The target was a DUF4258 domain-containing protein from Myxococcota.

Target sequence: MDVTEVMTYHALQRSRTRCIPTTAIEAALTYGRSRRTRGAEIFTLGWRERRYWAERGVDLSGFEGVQVVCTPAGRVLTVYRNRKPAAWRDRVQRRPA

Starting minibinder sequence: QLDLEEALLAIFDAIIDEFMDEIDEIRAAAARSNASSSTRRALARGIREEFTERMQENFSRIRSDDDELAAMFLDLFDDIFDDNMEDFIQ

All structures and changes in binding described here came from computation, not from measurement.

The first candidate carried Asp24Phe in binder helix 1, where the aspartate formed a salt bridge with target Arg83. The substitution was expected to strengthen the complex greatly, and this candidate became the current lead. Phe24 lay against the target loop of Arg83, Lys84 and Pro85, and binder Arg27 also settled against the latter two. Covering the proline and the hydrocarbon stems of the basic residues was probably worth more than one charge pair.

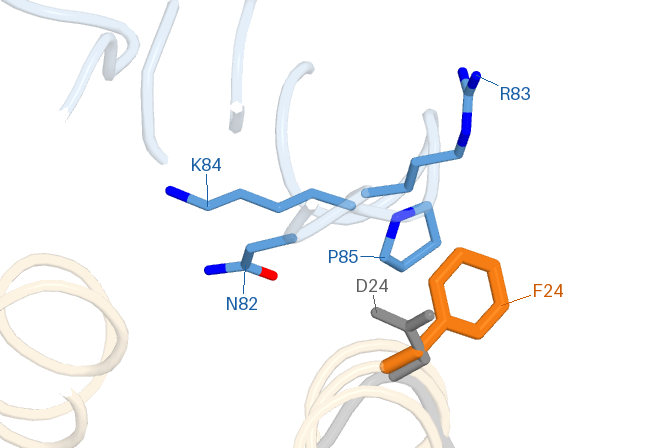
Asp24Phe beside target Asn82, Arg83, Lys84 and Pro85, with the old side chain in gray, the new one in orange and target residues in blue. These views use one predicted model apiece and draw its polar contacts as dashes; a bond that most other predictions lack is treated as absent in the text.

Met72Phe, in binder helix 3, replaced a methionine resting on target loop residues Arg38 and Gly39. The resulting complex was predicted to be less tight than that of the current lead. The ring kept both contacts and reached target Ala40, but binder Asp79 lost touch with target Ile42. A flexible chain may have fitted this turn better than a rigid ring.

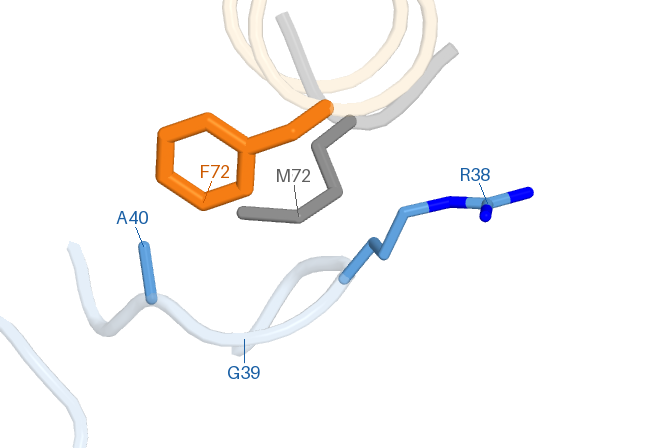
Met72Phe with target Arg38, Gly39 and Ala40.

Arg27Tyr changed a helix 1 residue that hydrogen-bonded to target Asn82 and lay against Lys84, Pro85 and Trp88, close to the lysine's like charge. Computed binding was on par with the current lead, which was retained. Tyrosine preserved the packing while giving up both the hydrogen bond and the charge repulsion. Those changes may have cancelled, or packing may have been the position's main contribution.

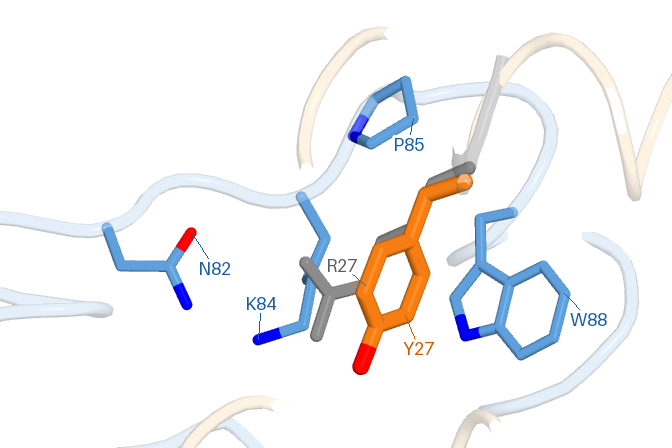
Arg27Tyr with target Asn82, Lys84, Pro85 and Trp88.

Asn84His altered a helix 3 asparagine that hydrogen-bonded to target Gln67 and Asn82. When it was modeled, the complex was strongly destabilized. Histidine kept bonds to both partners, although binder Arg27 lost its bond to target Asn82. Arg27Tyr had given up that bond harmlessly, so the contacts did not account for so large a penalty. The ring may have been too bulky for the site.

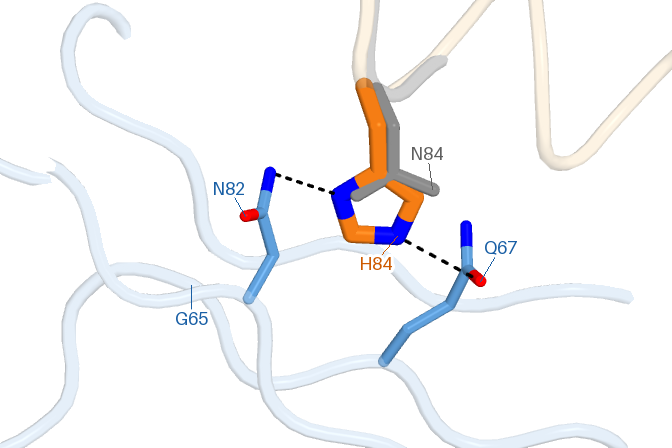
Asn84His with target Gly65, Gln67 and Asn82.

In Leu9Ser, the original helix 1 leucine was nestled against target His10, Leu77 and Thr78. This substitution was expected to weaken the complex severely. Serine reached only Leu77, and binder Phe12 and Asp13 no longer packed against target Tyr80. A small polar group probably left this largely nonpolar patch underfilled, and new contacts from helix 3 did not compensate.

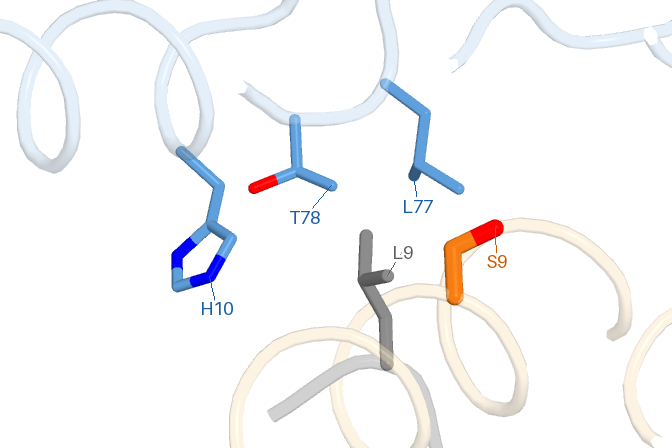
Leu9Ser with target His10, Leu77 and Thr78.

Asp79Glu lengthened a helix 3 acid that formed a salt bridge with target Arg35, hydrogen-bonded to Thr37 and touched Ile42. The variant was predicted to bind about as tightly as the current lead and was not adopted. Glutamate held on to Arg35 and Ile42 but lost the Thr37 bond, suggesting that the exact reach of the acid mattered little.

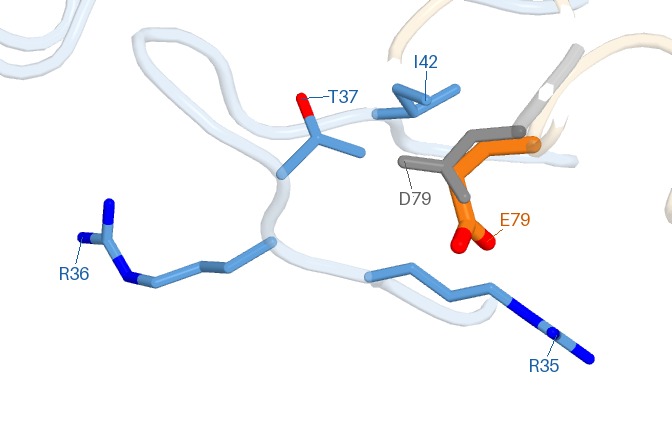
Asp79Glu with target Arg35, Arg36, Thr37 and Ile42.

Phe24Val returned to the ring that spanned target Arg83, Lys84 and Pro85. This candidate's computed binding was much weaker than that of the current lead. Valine touched only Pro85, while binder Arg27 and Ala28 lost contacts with the same loop. Being hydrophobic was apparently not enough without the size to cover the loop, and valine's poor fit to helices may have added to the cost.

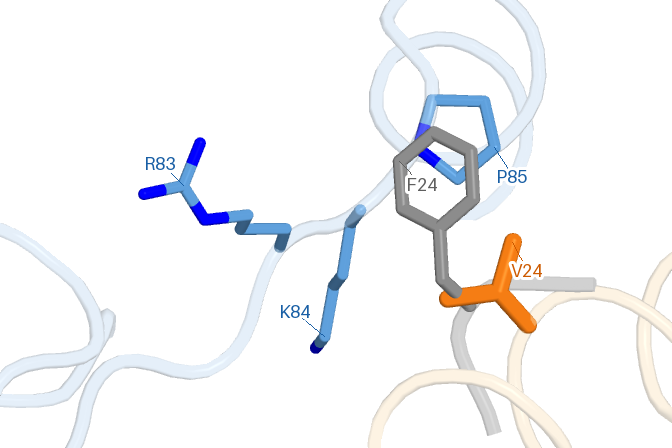
Phe24Val with target Arg83, Lys84 and Pro85.

Phe12Met replaced a helix 1 ring that leaned on Tyr80, in a target strand. In the model, the complex was greatly destabilized. Methionine only grazed the tyrosine, and binder Arg27 lost its contacts with target Asn82 and Lys84. The broad, rigid ring probably offered Tyr80 a surface that a thin chain could not, and it may also have braced the binder's helices.

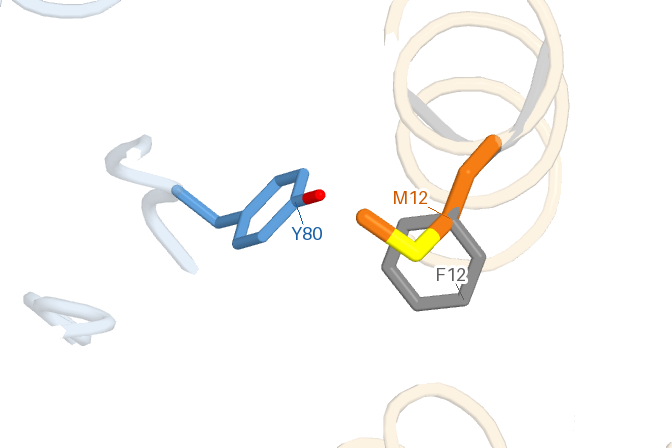
Phe12Met with target Tyr80.

Asn84Tyr was another change to the binder asparagine bonded to target Gln67 and Asn82. It was expected to leave the complex far weaker. Tyrosine pressed against both residues but hydrogen-bonded to neither, and the bond from binder Arg27 to target Asn82 again disappeared. Since histidine had also fared badly with its own bonds intact, the site seemed to need a compact side chain as well as a polar one.

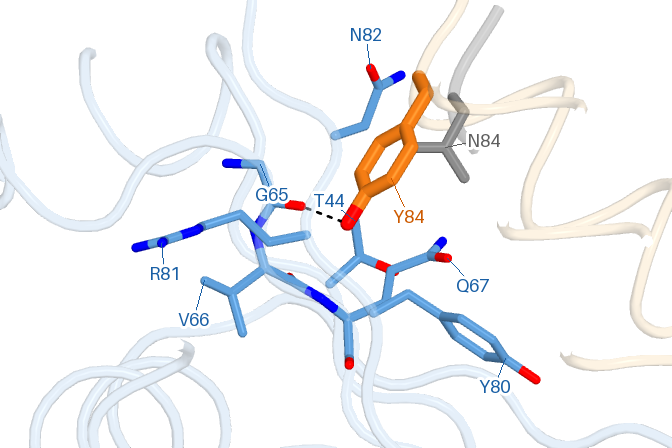
Asn84Tyr with target Thr44, Gly65, Val66, Gln67, Tyr80, Arg81 and Asn82.

Ile80Leu changed the branching of a helix 3 residue that sat against target Tyr80. The candidate was predicted to bind more tightly and became the current lead, now carrying Asp24Phe/Ile80Leu. Leucine retained Tyr80 and also reached target Ile42, although binder Asp79 lost contact with Ile42 and binder Asp83 lost its bond to target Thr44. Branching farther from the backbone likely let it bridge the two hydrophobic strand residues, and leucine also suits a helix well.

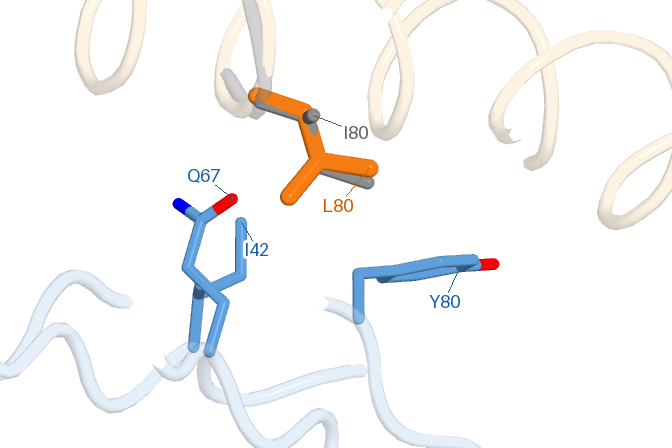
Ile80Leu with target Ile42, Gln67 and Tyr80.

Ile23Lys put a charge in helix 1 where isoleucine had only brushed target Asn82. Computed binding fell far below that of the current lead. Lysine gained a hydrogen bond to Asn82, but binder Asp17 stopped packing on target Arg18, and binder Arg27 drew away from target Lys84. A positive charge was plausibly unwelcome near this basic surface, or the isoleucine may have supported the binder's own core.

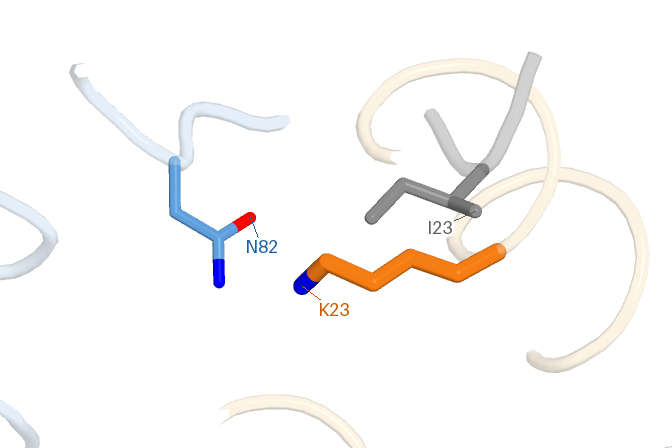
Ile23Lys with target Asn82.

Ala71Glu replaced a helix 3 alanine that made only glancing contact with target Arg38. When it was modeled, the complex was essentially unaffected, and the current lead stayed. The glutamate did form a salt bridge with Arg38. That loop arginine already had a partner in binder Asp75, and a further pairing may have barely repaid the cost of displacing water.

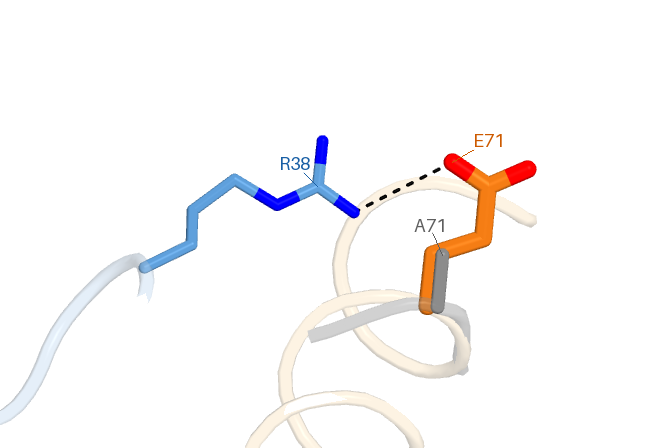
Ala71Glu with target Arg38.

Arg40Val shortened a residue in binder helix 2 that lay against target Trp88. The substitution was expected to weaken the complex considerably. Valine found no lasting target contact, the binder shifted its position, and binder Arg27 came off target Lys84 and Pro85. Arginine's long chain and flat charged tip suit a tryptophan ring, and probably helped anchor this end of the interface.

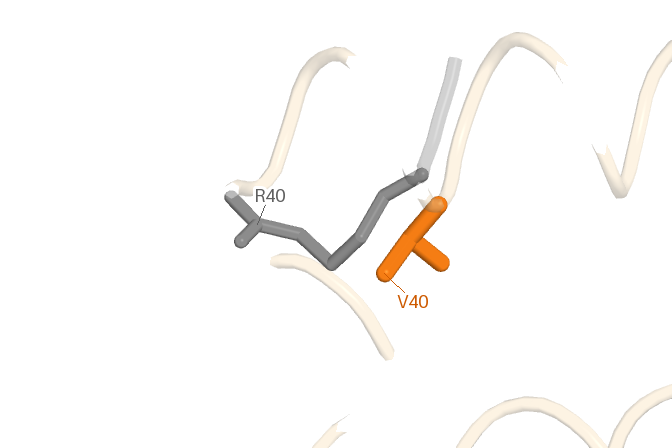
Arg40Val, with the previous binder overlaid on the new pose and no target residue near enough to be drawn.

Arg27His revisited the binder arginine lying on target Lys84, Pro85 and Trp88. The variant was predicted to bind about as tightly as the current lead, which it did not replace. Histidine kept that packing without the like-charge pairing, while polar contacts nearby were both gained and lost. As with tyrosine, a side chain that covered the patch seemed sufficient.

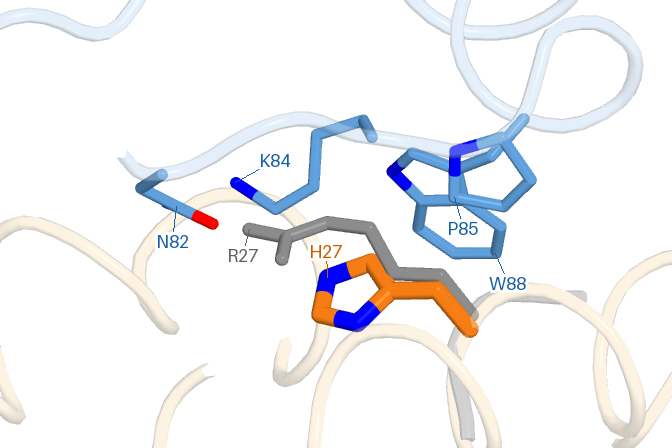
Arg27His with target Asn82, Lys84, Pro85 and Trp88.

Asp83Gln neutralized a helix 3 acid that, in the current lead, had a salt bridge with target Arg35 and a backbone hydrogen bond with Arg33. Its computed binding matched that of the current lead, and it was not carried forward. Glutamine exchanged those contacts for a hydrogen bond to target Thr44. The trade was apparently even, so this particular negative charge seemed dispensable.

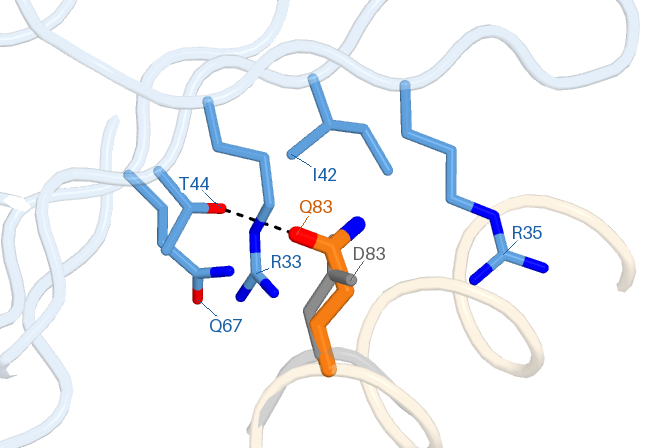
Asp83Gln with target Arg33, Arg35, Ile42, Thr44 and Gln67.

Phe24Ala reduced the ring over target Arg83, Lys84 and Pro85 to a methyl group. The modeled complex was sharply destabilized. Alanine scarcely reached Arg83, and binder Arg27 and Ala31 lost their packing against target Trp88 and Ala87, respectively. Because alanine favors helices, this result pointed to lost coverage of the loop as the problem shared with valine.

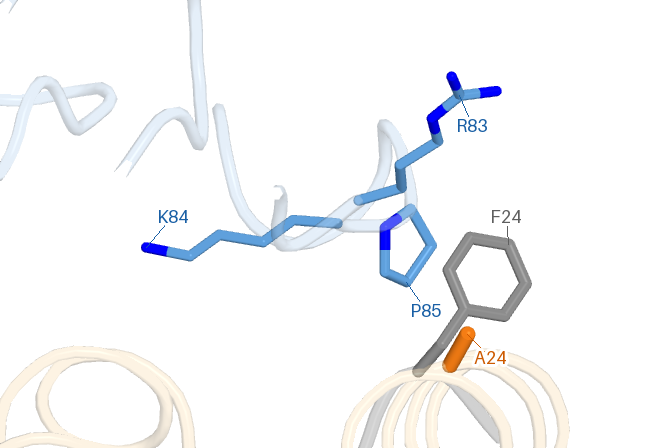
Phe24Ala with target Arg83, Lys84 and Pro85.

Glu53Asp shortened a helix 2 acid that had no persistent contact with the target. It was expected to leave the complex about unchanged, and the current lead was kept. Aspartate likewise stayed clear of the target. Little effect was consistent with a substitution that preserved charge away from the interface.

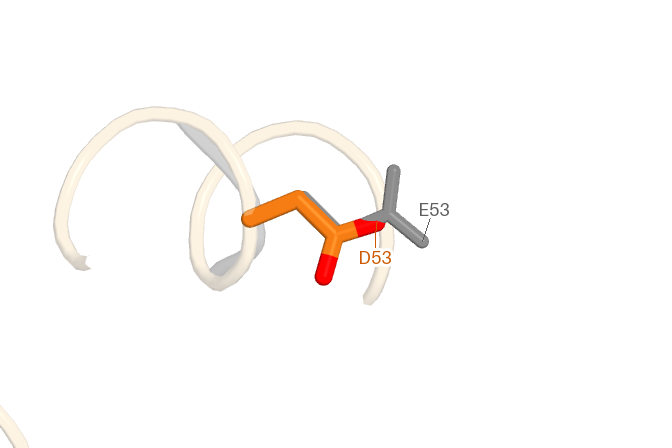
Glu53Asp, with no target residue near enough to be drawn.

Ile16Gln introduced a polar group at a helix 1 position resting on target Tyr80. The candidate was predicted to bind about as tightly as the current lead and was not taken further. Glutamine still lay against the tyrosine, and binder Asp83 gained a hydrogen bond to target Thr44. Its methylene groups probably supplied enough packing, making this position seem less demanding than binder Phe12.

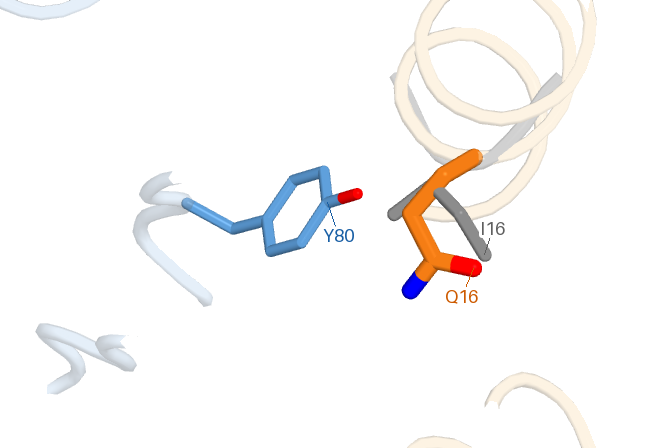
Ile16Gln with target Tyr80.

Glu86Ile removed a helix 3 acid that formed salt bridges with target Arg33 and Arg48. Computed binding was far weaker than that of the current lead. Isoleucine made no stable target contact, and the binder moved, losing distant interactions that included binder Phe12 with target Tyr80 and binder Asp13 with target Arg14. The glutamate had probably helped fix the binder's orientation by tying down both arginines.

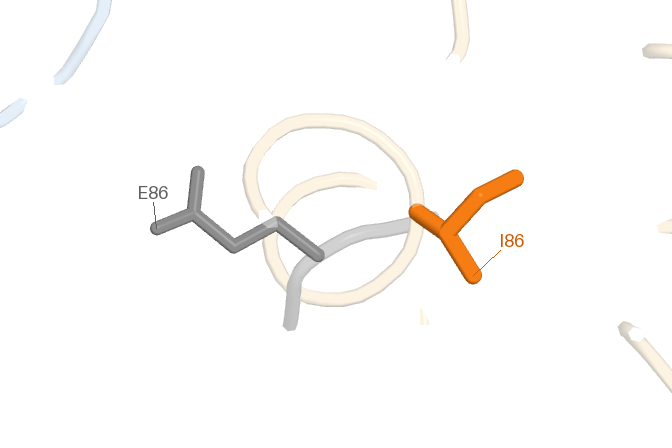
Glu86Ile, with the previous binder overlaid on the new pose and no target residue near enough to be drawn.

The best design overall was Asp24Phe/Ile80Leu. It was predicted to bind far more strongly than the starting minibinder, and its interface was modeled with confidence.

Final sequence: QLDLEEALLAIFDAIIDEFMDEIFEIRAAAARSNASSSTRRALARGIREEFTERMQENFSRIRSDDDELAAMFLDLFDDLFDDNMEDFIQ

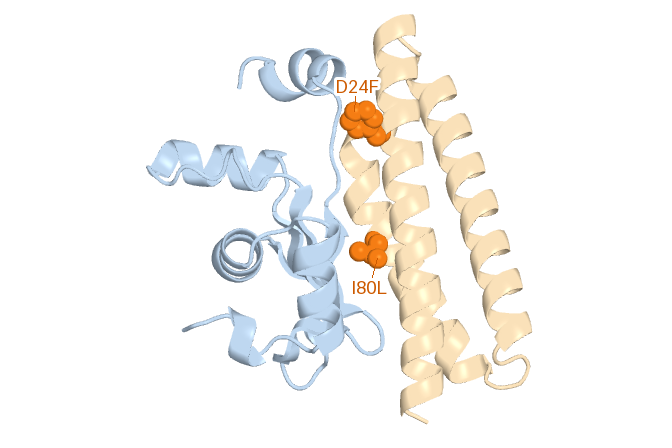
The whole final complex, with the target in pale blue, the binder in pale orange and the side chains that differ from the start as orange spheres.

The predictions favored well-fitted hydrophobic packing on this arginine-rich target. The largest gain came from a large aromatic side chain at binder position 24, spread over target Arg83, Lys84 and Pro85. On the target's strands, the models preferred binder Leu80 bridging Ile42 and Tyr80, binder Phe12 against Tyr80, and binder Leu9 covering Leu77, Thr78 and nearby helical His10. They also favored a compact amide at binder position 84 for target Gln67 and Asn82, a long arginine at position 40 for target Trp88, and an acid at position 86 for target Arg33 and Arg48. Binder Asp13 and Asp17 paired with target Arg14 and Arg18 in the final model, but were never varied.

Binder positions 16, 27, 53, 71, 79 and 83 tolerated the substitutions tried, without predicted gain. The predictions argued against smaller or thinner side chains at binder positions 9, 12, 24 and 40, rings at 72 and 84, lysine at 23, and a hydrophobic replacement for the acid at 86. An added salt bridge or hydrogen bond was not enough by itself to improve predicted binding, and both gains came from side chains that covered more of the target's nonpolar surface.